# Fitting a nanobody to a patch of charges and hydrophobic side chains

How do you cover a protein surface where oily side chains sit right beside charged ones? The oily groups favor burial, while the charges give up water reluctantly unless a polar partner takes its place. That is the problem posed by our site on a putative Se/S carrier protein-like domain-containing protein from a Clostridiaceae bacterium.

The target sequence is: MEYLIIVFDTTGFAMQAESFFKTKLIKYEIMPTPREISLSCGISIRLDSSNLDFLIECIRGNKIHVKDIFEAVGVGTSRKIKKLDIKIC

The starting nanobody (VHH) is: QVQLVETGGGLVQPGGSLKLSCAASGSVSSILTRGWYRQAPGKQRELVATMNSNGGTYSEDSVKGRFTISRDNAKNTVYLQMNSLKPEDTAVYYCNARITSYRLLRYWGQGTQVTVSS

Structure prediction before any mutation:
């Protein structure tokens, strides 16, 4: 299983992003920020990885303000998380 | 390295259909997403539709219900079926691939012209 984890600098940015995805009818889930990720607010958003290009376009267009995007593969204790370099678009 | 080749563009009347193809070659196992962007004259390039390796899809609101992205894994090819075409769909359509590895590198095809005109 493969998905994206969006992390934010503030709870405000997380709520702004959630509101935006809701308006765009994007399937998303609120989740606690994984303990492997530091210096971020405790609220993250999960998206299917097919939304990656849309997400990057939203960031480039200043529609949402994201700290980092991670790719997650696997479930539970087998989950592996890799940071994606989002400054290239 | 990934190479992408688009085919299937052309001139159609409003309401018509076209099917674009994008064949990928090279290091295709590294691809995270593939999809389609378009650029109309004087406008910025915009996302149209994407698909991940598991078959999950995304489509922009402006094309949802009219365009369908699909794939043939045996041919390393993604398709864009475009129905109910409108003059505002006129653009150069580009195939795109993003790699899961370092820096989310993107590879682009050469583009194929789609013109919707009566």

Residues are numbered sequentially along each chain, without an antibody numbering scheme. All structures and binding effects here are computed predictions, not measurements. Each round mutates the best design so far and is compared with it.

## CDR2, CDR3 and the target's helix

What does Ser53Thr + Tyr58Asp in CDR2, with Asn96Phe + Ser101Tyr in CDR3, do? The predicted effect is strongly negative, and we keep the starting design. No reliable binding pose emerges. Of the four original residues, only Tyr58 makes substantial contact, lying against the target's Ile26, Asn51 and Phe54. A small, charged aspartate is a poor substitute for that ring, though any of the mutations could contribute.

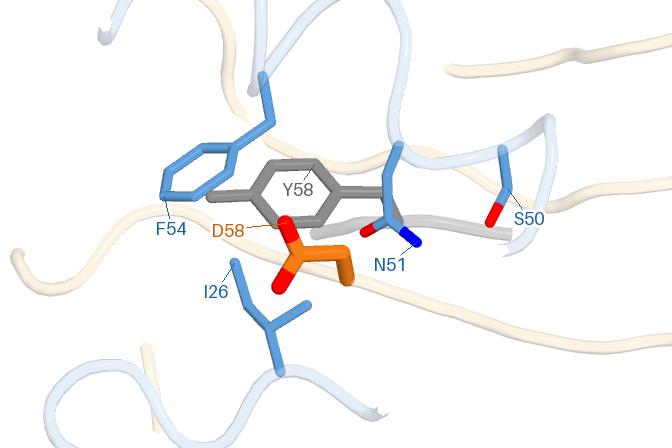
Tyr58Asp beside target Ile26, Ser50, Asn51 and Phe54, with the old side chain gray, the new one orange and the target's residues blue. Throughout, dashed lines are the polar contacts of just the one model drawn; the description keeps to bonds found in a majority of the models.

How about Arg106Gln alone, in CDR3? It is expected to enhance affinity, and it is carried forward. Arg106 sits close to the target's Arg60, so a neutral glutamine probably relieves repulsion, even without a steady contact of its own. Elsewhere, binder Thr33 gains a hydrogen bond to target Asp53 and binder Arg103 a salt bridge to target Asp85, while binder Tyr37 and Thr57 lose hydrogen bonds.

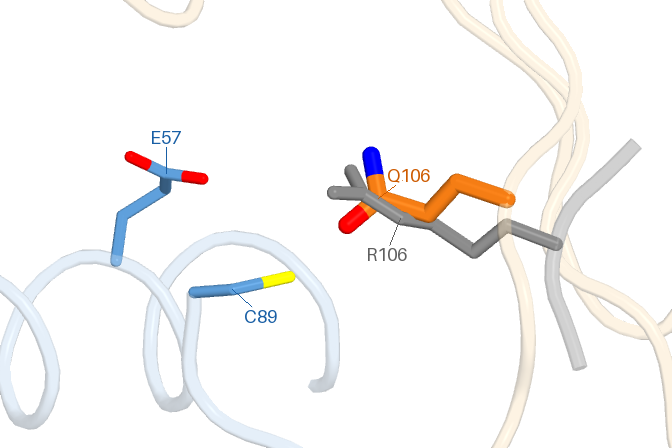
Arg106Gln, shown with target Glu57 and Cys89.

What happens when CDR3 takes Arg98Tyr + Tyr102Glu + Arg103Asp? Predicted affinity falls sharply, so the set is dropped. The variant has no dependable pose. Beforehand, Arg98 pairs with target Asp53, Arg103 pairs with Asp85, and Tyr102 grazes that same Asp85. Placing two acids near a target acid may be the trouble.

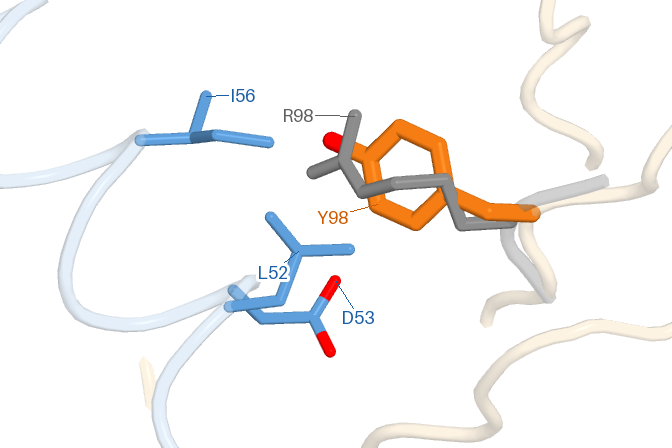
Arg98Tyr laid onto the earlier design's pose, with target Leu52, Asp53 and Ile56.

## CDR2 and the loop around target Ser50

Does Gly56Ser in CDR2 make a difference? The predicted effect is neutral, and glycine stays. Glycine just brushes target Ser50, and serine brushes Asp48 as well. Binder Ser53 picks up a hydrogen bond to target Glu2, but the Arg103 salt bridge disappears.

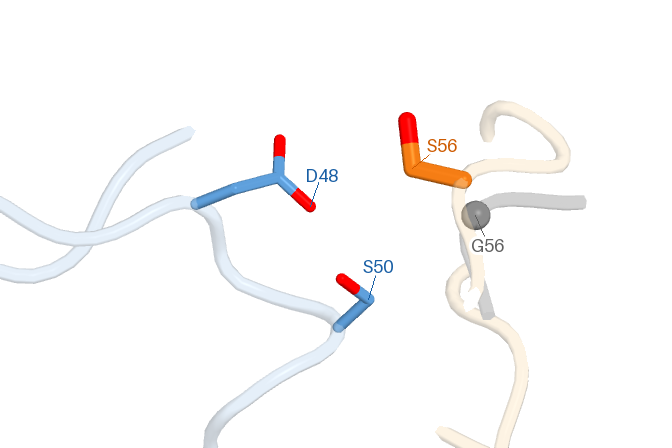
Gly56Ser next to target Asp48 and Ser50.

How does Thr50Val + Tyr58Gln in CDR2 fare alongside Tyr102Asn in CDR3? The trio is expected to reduce affinity and is set aside. Its pose is uncertain. Binder Thr50 rests against target Asp53, and valine keeps its shape but lacks its hydroxyl. Glutamine removes the ring covering the target's Ile26 and Phe54. Either could matter more than losing Tyr102's faint contact.

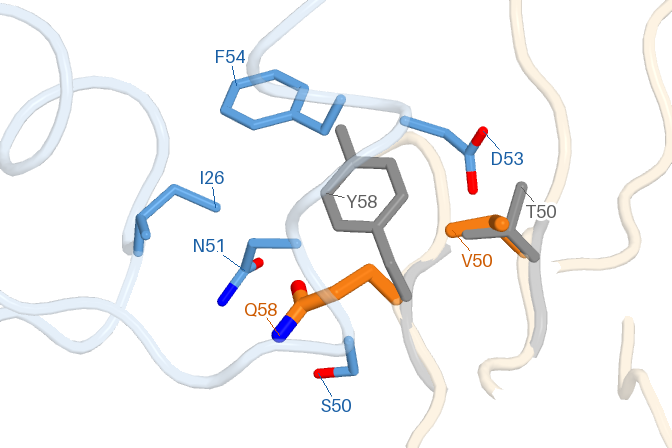
Tyr58Gln and Thr50Val laid onto the earlier pose, with target Ile26, Ser50, Asn51, Asp53 and Phe54.

And Thr50Lys + Asn54Lys + Thr57Tyr in CDR2, with Tyr102His in CDR3? Here the predicted effect is heavily negative, and none is kept. No convincing complex forms. Lysine might seem a natural partner for target Asp53, but it may be too long for Thr50's place. The set also replaces Asn54, which hydrogen bonds to target Glu2, and enlarges Thr57 at the edge of target Ser50.

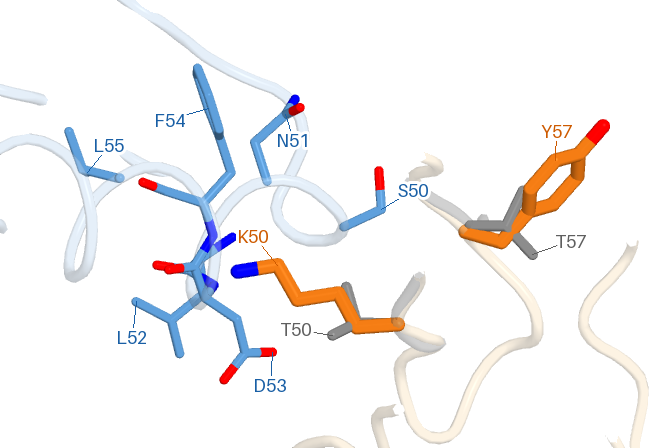
Thr50Lys and Thr57Tyr laid onto the earlier pose, beside the target stretch from Ser50 to Leu55.

## CDR3 and the target's C-terminal loop

What does the single CDR3 mutation Leu104Tyr do? It is expected to reduce affinity, so leucine remains. Leu104 packs against target Leu84, whereas tyrosine only skims Lys87. Losing that hydrophobic pairing is the likely cost.

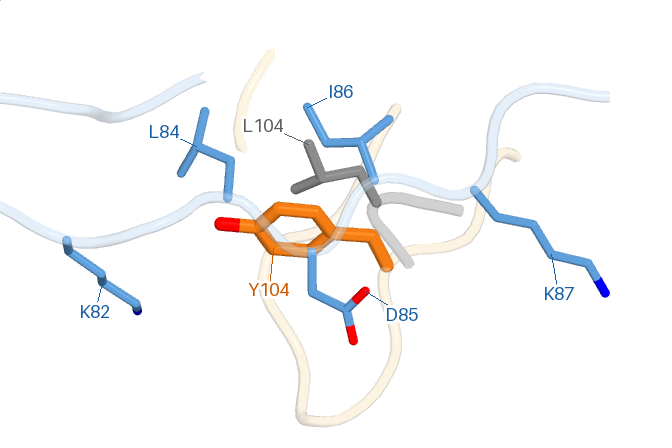
Leu104Tyr with target Lys82, Leu84, Asp85, Ile86 and Lys87.

What about Gly56Pro in CDR2, joined by Asn96Ala + Tyr102Asp + Leu104Phe in CDR3? The predicted effect is negative, and the best design so far stands. Phe104 does pack broadly, against target Ile56, Leu84, Asp85 and Ile86, but the other three positions lose their light contacts and the pose shifts. Binder Asn52 loses its hydrogen bond to target Ser49, and Arg103 trades target Asp85 for Glu2 and Glu71. More contact at one position need not make a better interface.

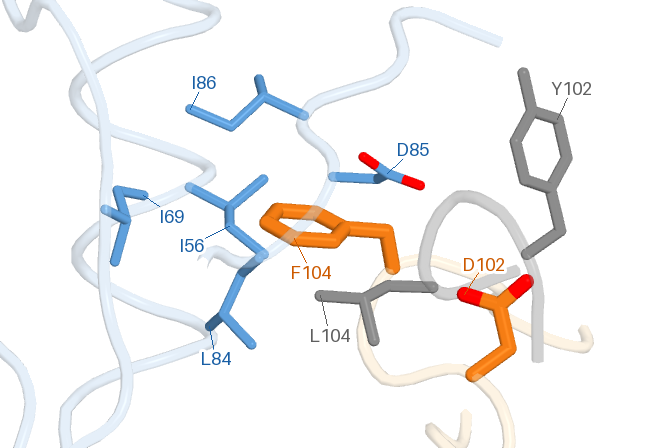
Leu104Phe and Tyr102Asp, with target Ile56, Ile69, Leu84, Asp85 and Ile86.

Where does Tyr58Pro in CDR2 plus Tyr102Arg + Leu104Asp in CDR3 lead? To a large predicted loss of affinity, and the set is discarded. The pose cannot be settled. Arginine could in principle pair with target Asp85, but two hydrophobic contacts are replaced at once: Tyr58 on the target's Ile26 and Phe54, and Leu104 on its Leu84.

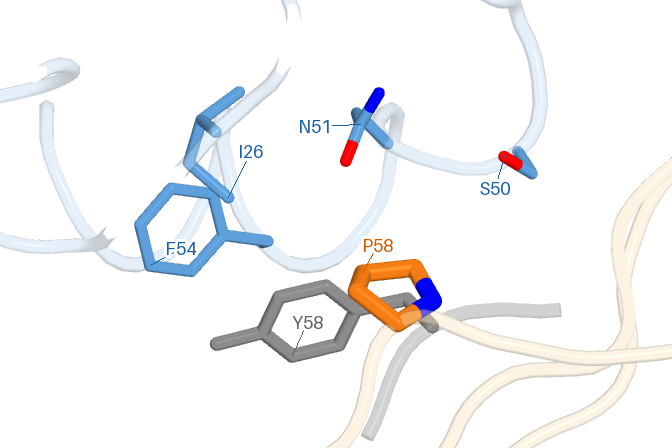
Tyr58Pro laid onto the earlier pose, with target Ile26, Ser50, Asn51 and Phe54.

How does the design take Gly56Val in CDR2 with Asn96Trp + Arg103Met in CDR3? The predicted effect is strongly negative, so these go no further. There is no trustworthy pose to inspect. Methionine cannot reproduce Arg103's salt bridge to target Asp85, but the explanation may lie elsewhere. Gly56 and Asn96 only graze the target, and bulkier residues there could distort the nanobody itself.

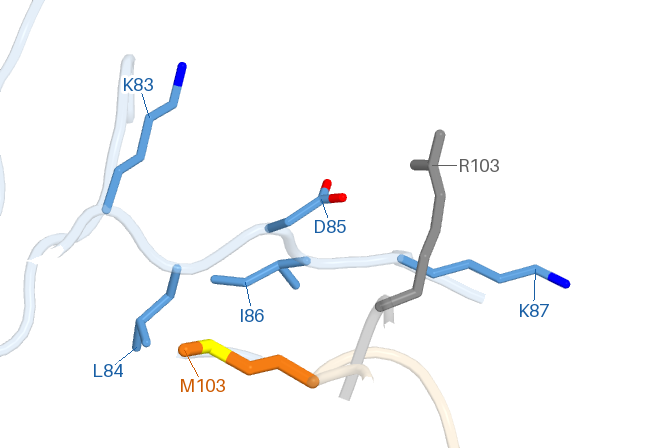
Arg103Met laid onto the earlier pose, beside the target stretch from Lys83 to Lys87.

What comes of Thr50Tyr + Tyr58Ser in CDR2 and Leu104Trp in CDR3? They are expected to reduce affinity greatly and are not retained. Again no clear pose is found. All three original residues pack against the target. Large rings may crowd its Asp53 and Leu84, while serine is too small to cover its Ile26 and Phe54.

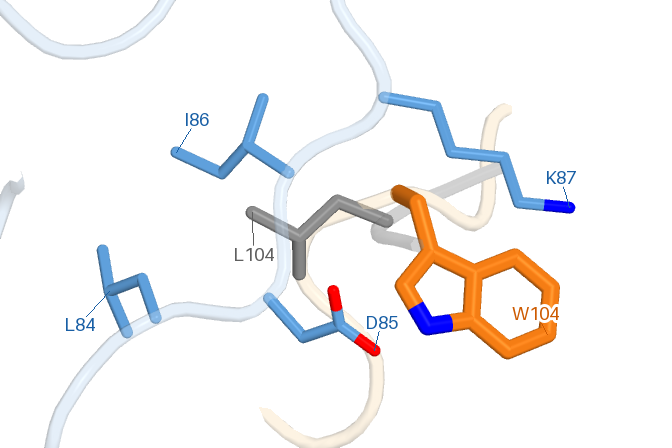
Leu104Trp with target Leu84, Asp85, Ile86 and Lys87.

## The helix face and neighboring strands

What is the effect of Ser53Thr in CDR2 with Arg98Tyr + Arg103Phe in CDR3? The prediction is positive, and this becomes the best design so far. Thr53 hydrogen bonds to target Glu2, which serine only grazed. Tyr98 gives up a salt bridge but lies across the target's Leu52, Asp53 and Ile56, and binder Tyr37 regains its hydrogen bond to Asp53. Phe103 packs against target Asp85 instead of pairing with its charge.

The credit is shared, but neither salt bridge appears essential. Ser53Thr and Arg98Tyr both featured in earlier losing sets, which suggests that their companions caused those losses.

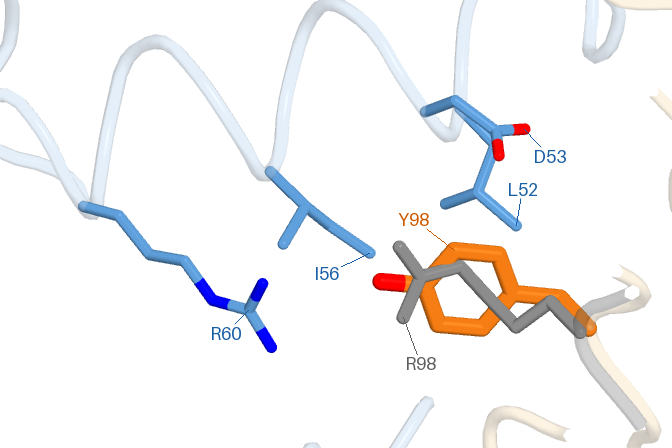
Arg98Tyr with target Leu52, Asp53, Ile56 and Arg60.

How about Ser30Asn + Leu32Arg in CDR1, together with Thr100Leu + Tyr102Glu in CDR3? This set is expected to enhance affinity, and all four are carried forward. Position 32 leaves target Leu52 and forms a salt bridge with Glu71. Leu100 replaces a hydrogen bond to target Lys82 with packing on Lys82 and Leu84, and binder Leu105 now rests on target Lys87. Asn30 makes no steady contact and Glu102 hardly any, so Arg32 and Leu100 are the likelier contributors.

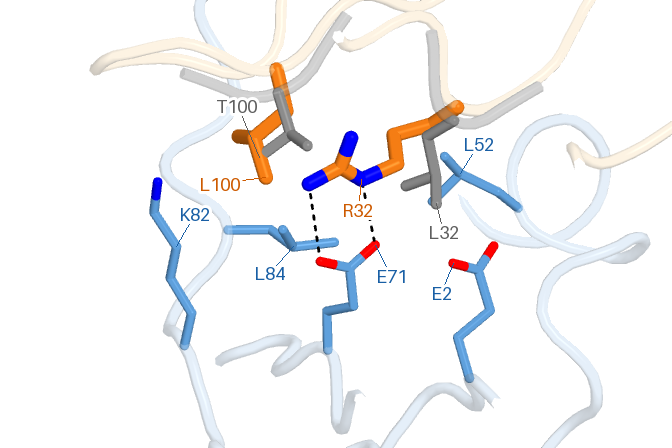
Leu32Arg and Thr100Leu, with target Glu2, Leu52, Glu71, Lys82 and Leu84.

What if Tyr98Arg + Leu100Thr + Phe103Arg restores three original CDR3 residues? The predicted effect is negative, so the newer residues stay. Arg98 recovers its salt bridge to target Asp53 but also comes close to the like-charged Arg60. Thr100 touches target Leu52 instead of Lys82 and Leu84, and Arg103 hardly reaches Asp85. Taken together, this suggests that the surface prefers uncharged packing at these positions.

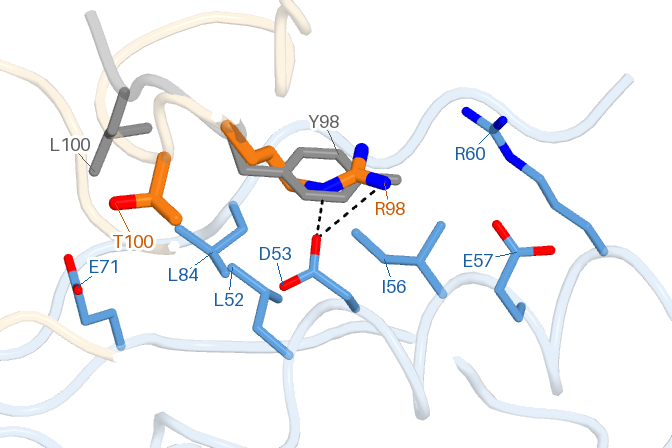
Tyr98Arg and Leu100Thr, with target Leu52, Asp53, Ile56, Glu57, Arg60, Glu71 and Leu84.

## Around the rim of the interface

What does Gly56Ser do in CDR2 of the current design? This time it is expected to reduce affinity sharply, and glycine is kept. Serine makes the same faint contacts with target Asp48 and Ser50 as before, so the contacts do not explain the drop. A mutation that is neutral in one background need not be neutral in another.

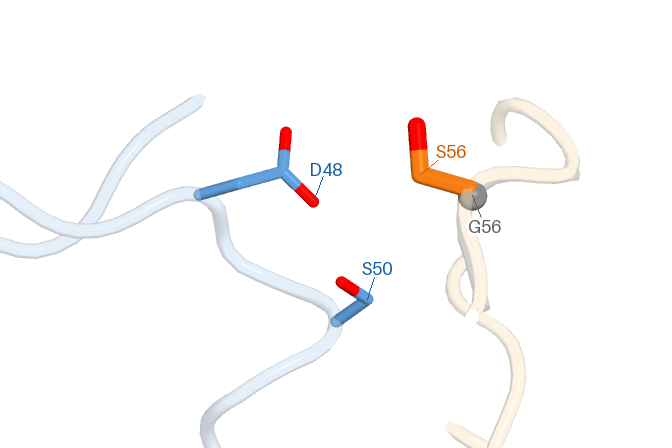
Gly56Ser beside target Asp48 and Ser50.

How do Arg32Asp + Asn52Leu + Leu105Ile, one in each CDR, turn out? The predicted effect is strongly negative, and the set is left behind. No reliable pose remains. Aspartate puts an acid where arginine paired with target Glu71, and leucine cannot make Asn52's side-chain hydrogen bonds to the target's Asp48 and Ser49. Both seem more disruptive than reshaping Leu105 against target Lys87.

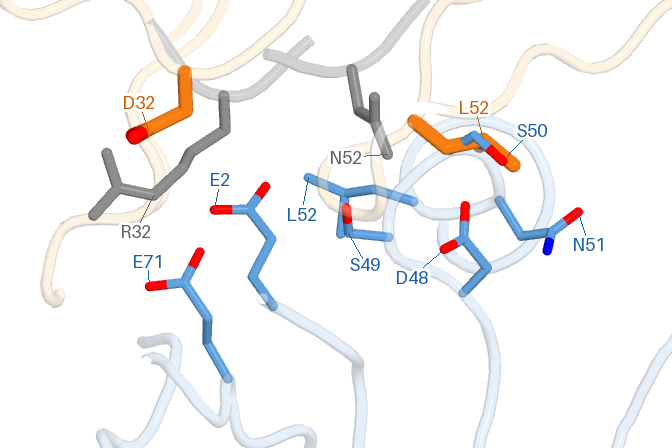
Asn52Leu and Arg32Asp laid onto the earlier pose, with target Glu2, Asp48 through Leu52, and Glu71.

Does Ile99Val in CDR3 matter? Predicted affinity is essentially unchanged, and isoleucine stays. Neither side chain makes steady contact with the target.

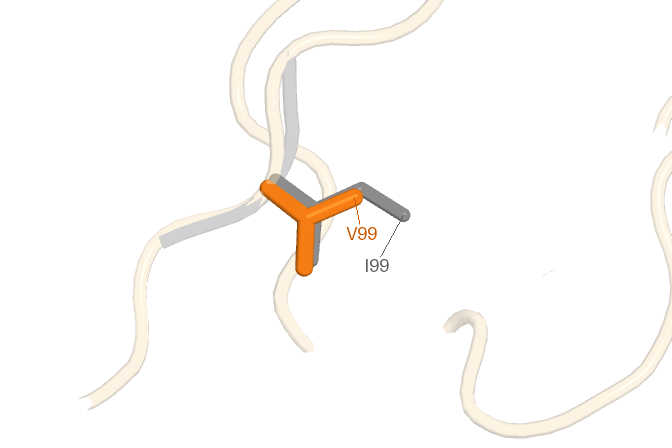
Ile99Val, with no target residue close enough to be drawn.

## What this target wants from a binder

The best design overall carries Ser30Asn + Leu32Arg + Ser53Thr + Arg98Tyr + Thr100Leu + Tyr102Glu + Arg103Phe + Arg106Gln. Its modelled interface is confident, and it is expected to bind far better than the starting nanobody.

Its sequence is: QVQLVETGGGLVQPGGSLKLSCAASGSVSNIRTRGWYRQAPGKQRELVATMNTNGGTYSEDSVKGRFTISRDNAKNTVYLQMNSLKPEDTAVYYCNAYILSEFLLQYWGQGTQVTVSS

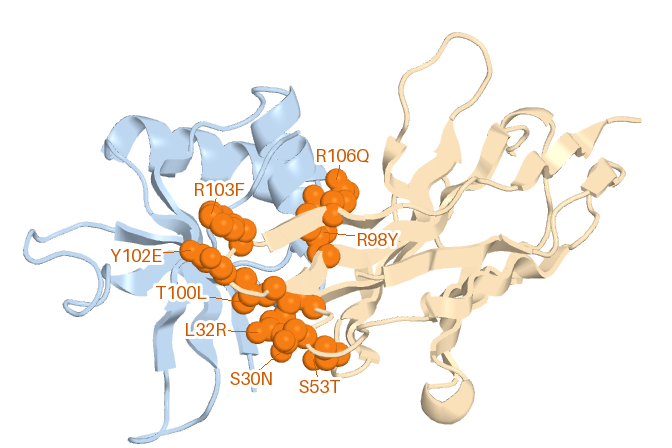
The whole final complex, with the target pale blue, the binder pale orange and the side chains that differ from the start as orange spheres.

The predictions favor aromatic and aliphatic side chains over the target's hydrophobic patches. Binder Tyr58 covers target Ile26 and Phe54, with framework Leu47 also against Phe54, and Tyr98 covers target Leu52 and Ile56. Leu100 and Leu104 meet target Leu84, while Phe103 and Leu105 lie along Lys87. The backbone at position 104 also hydrogen bonds to the target's C-terminal loop.

The favored polar partners are mostly neutral. Binder Thr33 and Tyr37 hydrogen bond to target Asp53, Thr50 and Asn52 hold the loop from Asp48 to Ser50, and Thr53 meets Glu2. In the final model Gln106 hydrogen bonds to target Arg60, and Arg32 supplies a salt bridge to target Glu71.

The predictions argue against positive charge near target Arg60, tyrosine at binder position 104 and replacing Gly56. Every set that alters Thr50, Asn52 or Tyr58, puts a large ring at 96, or puts an acid at 32, 103 or 104 also fares worse, though none of those mutations is tested alone.